The target is an Asp23/Gls24 family envelope stress response protein from [Eubacterium] infirmum, possibly a single domain of it. The binder is an 89-residue minibinder.

Target sequence: MSNESKHGDVHLSNDFIAICIASCVRTIEGVVDFDDSLPQNLSINMLRREAKASRGVKLYRKNDCLGIDLYIIVSYGVQIPQLAWHIQRTVKTYVKEIIGINTEEINVHVQGVRILGENL

Starting binder: MKIEEDFDLGEDETFAEWVERVEELAAALADEVEEVTFRLKPNAAAAEDELDEEGAEWLNEALDNGTLTVTAREGDDGTYSITYRFRRR

The target's site spans a loop (Tyr76 to Gln79), a helix (Ile80 to Lys92) and a stretch of strand (Glu105 to Val113) that pairs with the binder's third strand. All structures and outcomes here are inferred by computation, not measured. Each design modifies the template, the best binder so far, and is compared with it.

## Design 1

Is it true that E48Q, E50D, E54M and N60S weaken predicted binding?

Result: No, it is comparable, and the starting binder remains the template. In the binder's second helix, Ser60 meets target Tyr76 and hydrogen-bonds to the Gly77 backbone just as asparagine does. The binder's loop residue Gln48 adds a bond to target Gln82, without evident net benefit.

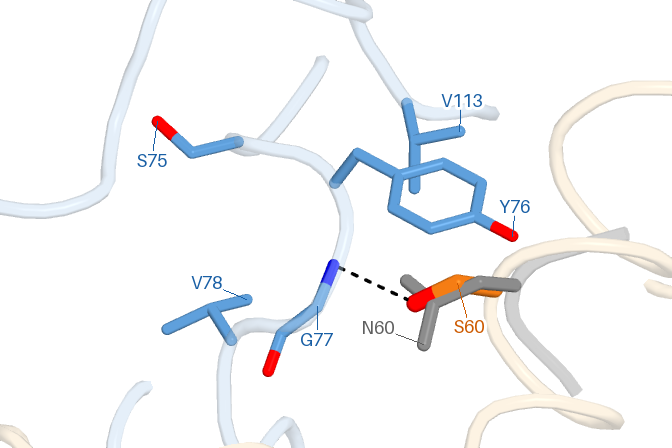
N60S beside target Tyr76 and Gly77, with the old side chain gray, the new one orange and target residues blue. Throughout, dashed lines are the polar contacts of just the one model drawn; the text goes by what most predictions agree on, which may be fewer bonds.

## Design 2

Do A16D, D49E, E57Y and N60L improve modelled recognition of the target?

Result: No, it worsens greatly. Leucine's side chain cannot hydrogen-bond, so binder position 60 loses its link to target Gly77, and binder Gly55 also lets go of that residue. This loosening may outweigh new bonds from binder Asp16 and Glu49 to target Gln82 and His86.

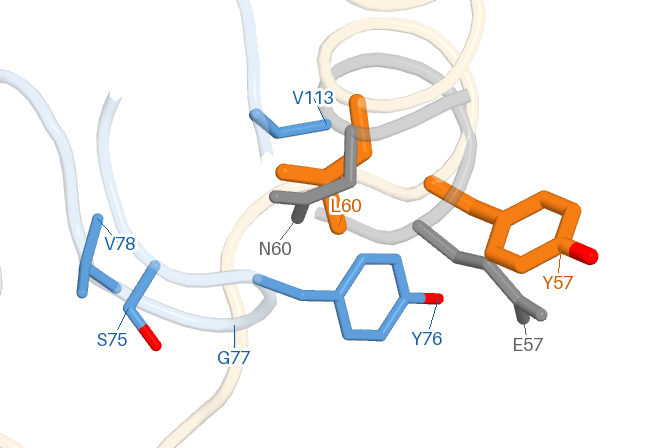
N60L and E57Y near target Tyr76 and Gly77.

## Design 3

After A45E, E74K and Y80W, is the binder predicted to attach better?

Result: No, far less well, and no reliable binding arrangement emerges. In the template, binder Glu74 forms salt bridges with target Arg89 and Lys92, which lysine would probably repel. The other replacements both alter contacts with target Trp85, so the cause is uncertain.

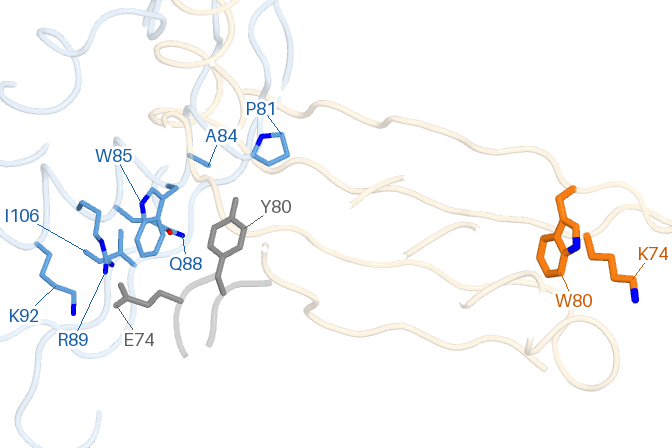
E74K and Y80W overlaid on the template's pose, near target Trp85, Arg89 and Lys92.

## Design 4

True or false: with L59V, N60Y and A72S, predicted binding falls below the template's.

Result: False; it is better, and this becomes the template. Binder Tyr60 extends across target Tyr76, Gly77, Val78 and Val113, adding a hydrogen bond to the Val78 backbone. On the binder's pairing strand, Ser72's hydroxyl adds a bond to target Gln88. These gains plausibly offset the shorter binder Val59 withdrawing from target Ile80.

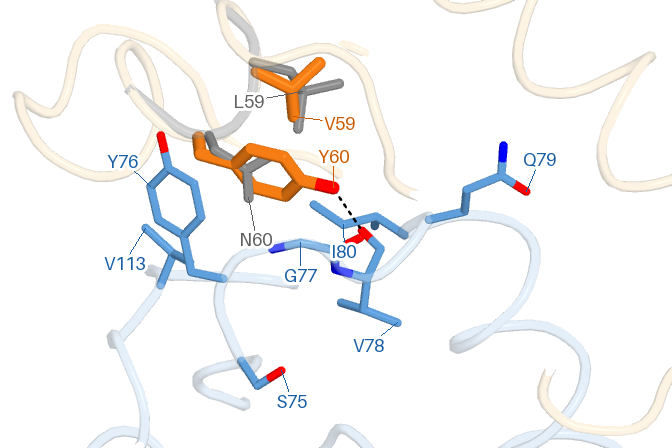
N60Y and L59V beside target Tyr76, Val78 and Ile80.

## Design 5

Is computed binding enhanced by F15Y, A16Y and Y60H?

Result: No, it is diminished. Binder His60 retains tyrosine's contacts, so the explanation may lie in the binder's first helix. There Tyr15 gains a bond to target Pro81 but leaves Trp85, and Tyr16 rests against target Gln79 without alanine's backbone bond.

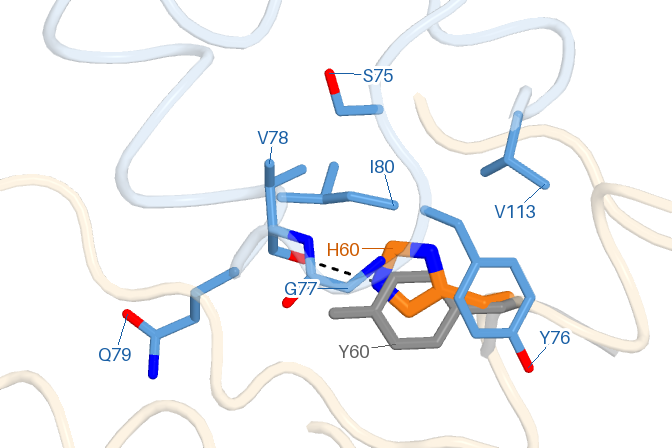
Y60H among target Tyr76, Gly77 and Val78.

## Design 6

Is the A16Y, A45I, T71W and S72V variant expected to bind more poorly than the template?

Result: Yes, much more poorly. The binder's pairing strand gives up the hydroxyls of Thr71 and Ser72, and their bonds to target His109 and Gln88. Binder Glu74 also loses its backbone pairing with target Ile106. New contact between binder Ile45 and target Trp85 apparently cannot compensate.

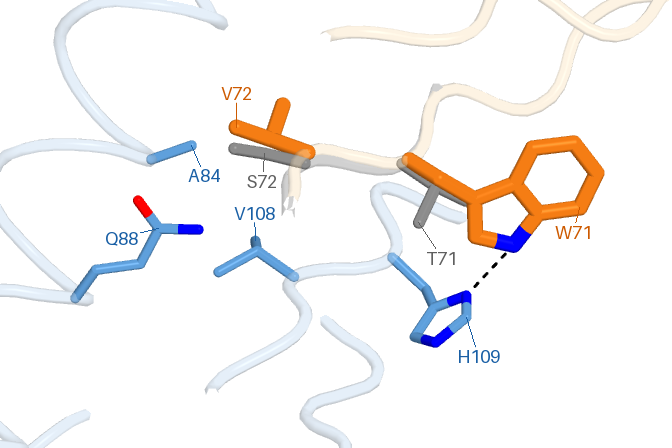
S72V and T71W near target Gln88 and His109.

## Design 7

Do E50V, E53A, E57D and L63P confer better predicted recognition?

Result: No, it is far worse, with no dependable placement on the target. The template's Leu63 covers target Val110, Gly112 and Val113. Proline, lacking a backbone amide hydrogen, may break the binder's second helix here, though it is not tested alone.

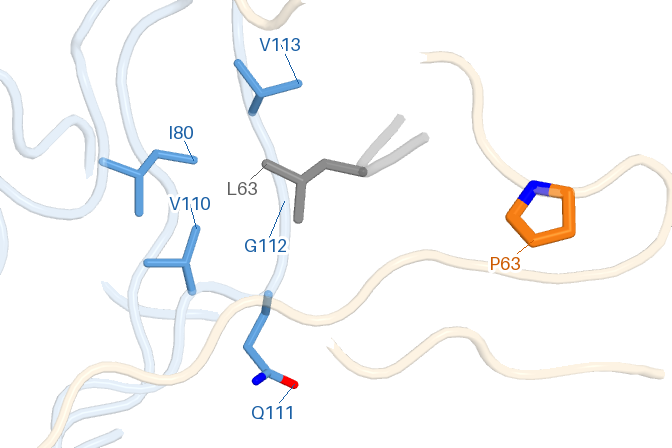
L63P overlaid on the template's pose, near target Val110 and Val113.

## Design 8

Does the binder attach better in the model after V70L, S72F and E74L?

Result: No, about as before, so the template stays. All these positions keep their backbone pairing. Binder Phe72 trades the hydroxyl bond for nonpolar contact with target Ile80, Pro81, Ala84 and Val110, while binder Phe15 leaves the target's helix. The gains and losses may cancel.

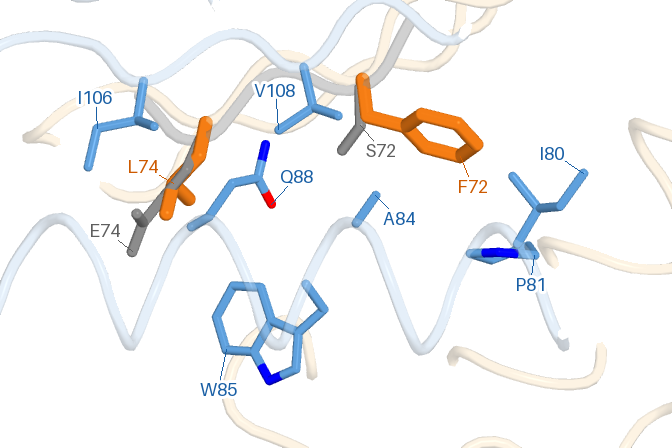
S72F and E74L near target Ile80, Ala84 and Trp85.

## Design 9

True or false: E50D, E54D and Y60L reduce predicted binding.

Result: True. Binder Leu60 still touches target Tyr76, Gly77 and Val113, but no longer reaches Val78 or bonds to that loop's backbone. A new backbone bond from binder Asp50 to target Gln82 seems insufficient to make up for it.

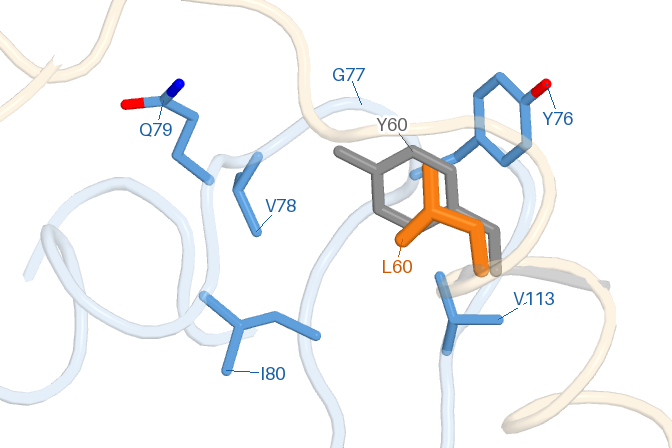
Y60L beside target Tyr76, Gly77 and Val78.

## Design 10

Do S72Y, Y80T and I82L enhance modelled binding?

Result: No, it is greatly diminished. Binder Tyr72 sits much as phenylalanine does in design 8, so ring size alone is an unlikely cause. In the binder's fourth strand, Thr80 and Leu82 both lose hold of target Pro81. Binder Ala16 and Gly55 also lose their bonds to the target's loop.

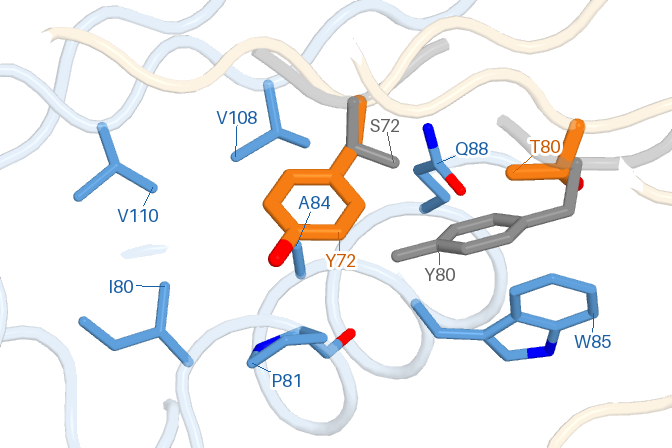
S72Y and Y80T near target Pro81, Ala84 and Trp85.

## Design 11

Is it true that E74V, D76H and Y80R give poorer predicted binding?

Result: Yes. Binder His76 removes a like-charge pairing with target Glu104, and binder Val74 preserves the strand contacts. However, binder Arg80 lacks tyrosine's bond to target Pro81, and the binder's first helix loses contacts with target Gln79, Gln82 and Trp85, which may matter more.

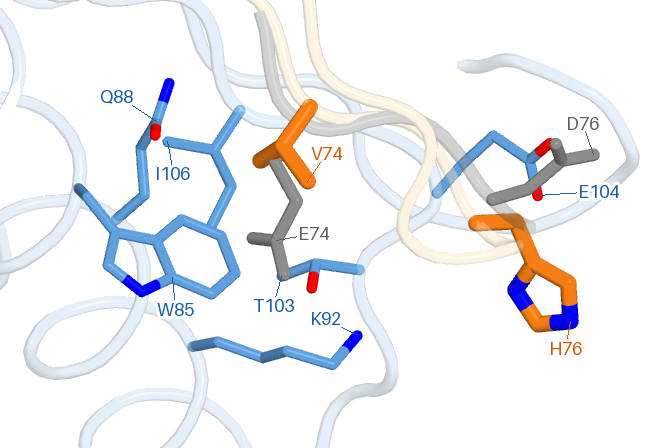
E74V and D76H near target Trp85, Glu104 and Ile106.

## Design 12

Do D64M, D76I and Y80M improve computed recognition?

Result: No, it is essentially unaffected, and the template stays. Binder Met80 still lies against target Trp85 without bonding to Pro81, suggesting that bond is dispensable. Binder Met64 reaches target Tyr76, while binder Ile76 sheds both the repulsion and the backbone bond with target Glu104.

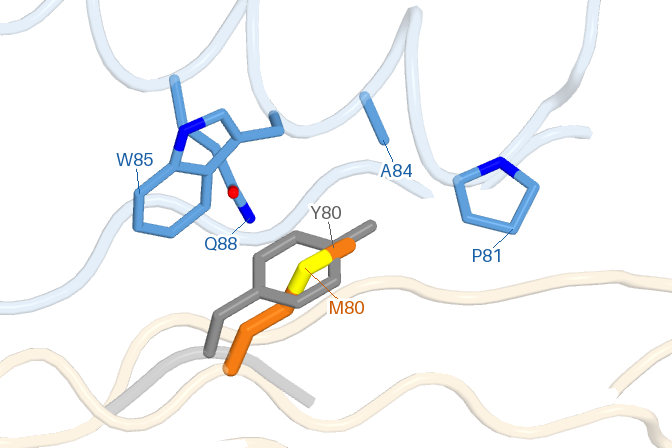
Y80M beside target Pro81 and Trp85.

## Design 13

After F15M, Y60M, R73K and D76N, is attachment predicted to be better?

Result: No, about the same, leaving the template in place. Binder Met60 makes no hydrogen bonds but reaches target Ile80, so a long nonpolar chain may substitute for them. Binder Lys73 loses arginine's salt bridge to target Glu105, while binder Asn76 turns repulsion from target Glu104 into a hydrogen bond.

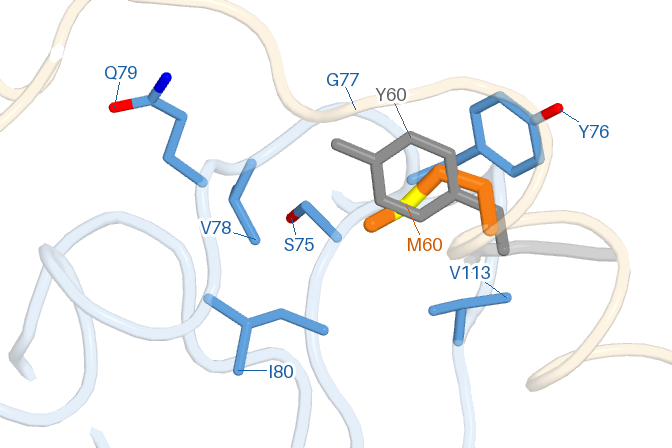
Y60M near target Tyr76, Gly77 and Ile80.

## Design 14

True or false: with A16Q, E20Q, Y60V and T71H, the modelled binder falls short of the template.

Result: True. Binder Val60, short and nonpolar, touches only target Tyr76 and Val113, and binder Gln16 loses the bond to target Gln79, probably weakening the hold on that loop. Binder His71 shifts its hydrogen bond from target His109 to Asn107.

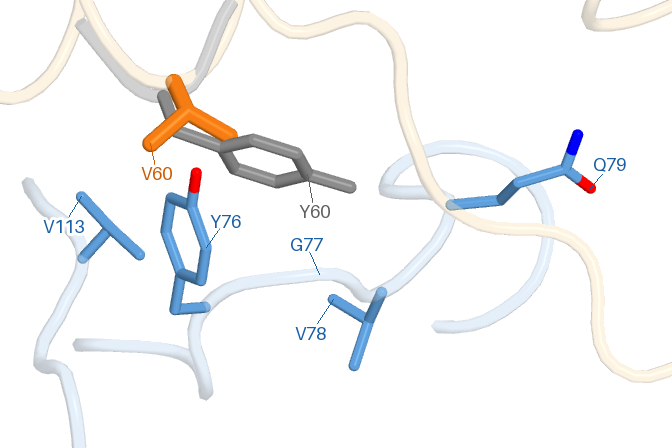
Y60V near target Tyr76 and Val113.

## Design 15

Is predicted binding enhanced by E53G, L63M, E74W and Y80N?

Result: Yes, and this becomes the template. Binder Trp74's broad ring adds target Lys92 and Glu105 to the contacts with Trp85, Gln88 and Ile106, while the smaller binder Asn80 only grazes Trp85. Binder Met63 extends to target Ile80 and Gln111. Flexible Gly53 brings the binder's loop into backbone bonds with target Gln79 and Gln82. No replacement can be credited alone.

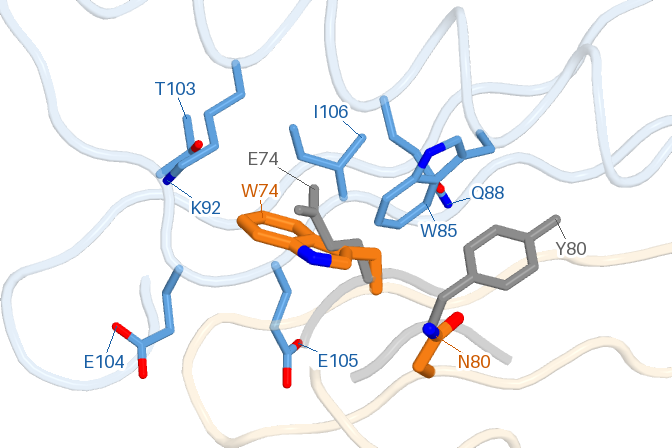
E74W and Y80N near target Trp85, Gln88 and Lys92.

## Design 16

Is the G55K, S72W and R73T variant expected to bind more poorly?

Result: Yes, far more poorly, and no trustworthy complex is predicted. In the template, binder Gly55 bonds backbone to backbone with target Gly77, in a shape lysine may resist. Tryptophan at binder position 72 may also crowd the target's helix, and Thr73 may not reach target Asn107.

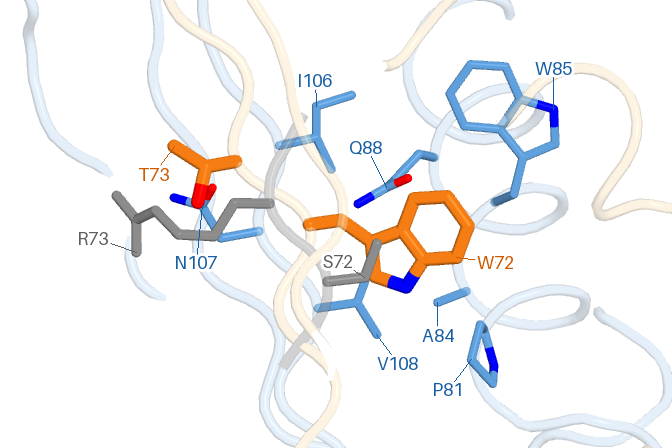
S72W and R73T overlaid on the template's pose, near target Ala84, Gln88 and Asn107.

## The final binder

The best overall is design 15, carrying L59V, N60Y, A72S, E53G, L63M, E74W and Y80N. It is predicted to bind far better than the starting binder, with a confidently modelled interface.

Final sequence: MKIEEDFDLGEDETFAEWVERVEELAAALADEVEEVTFRLKPNAAAAEDELDGEGAEWVYEAMDNGTLTVTSRWGDDGTNSITYRFRRR

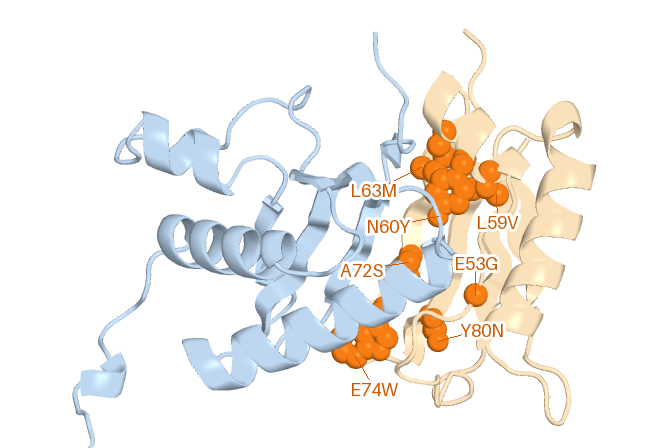
The final complex, with the target pale blue, the binder pale orange and side chains that differ from the start as orange spheres.

## What the target wants

The predictions favor backbone pairing of binder positions 70, 72 and 74 with target Val110, Val108 and Ile106. On that strand they favor Thr71 for bonding to target His109, Ser72 for bonding to target Gln88 (phenylalanine can be tolerated), and a broad ring at 74 against target Trp85 and Lys92.

Around the target's loop, they favor a far-reaching side chain at binder position 60, preferably tyrosine, and a long nonpolar one at 63 for target Ile80, Val110 and Val113. Small binder residues, Ala16, Gly53 and Gly55, suit close backbone bonding to target Gln79 and Gly77.

The predictions disfavor enlarging binder position 16 or 55, leucine or valine at 60, proline at 63, rings at 71, tryptophan at 72 and lysine at 74. Because replacements always come in groups, each of these preferences is an inference.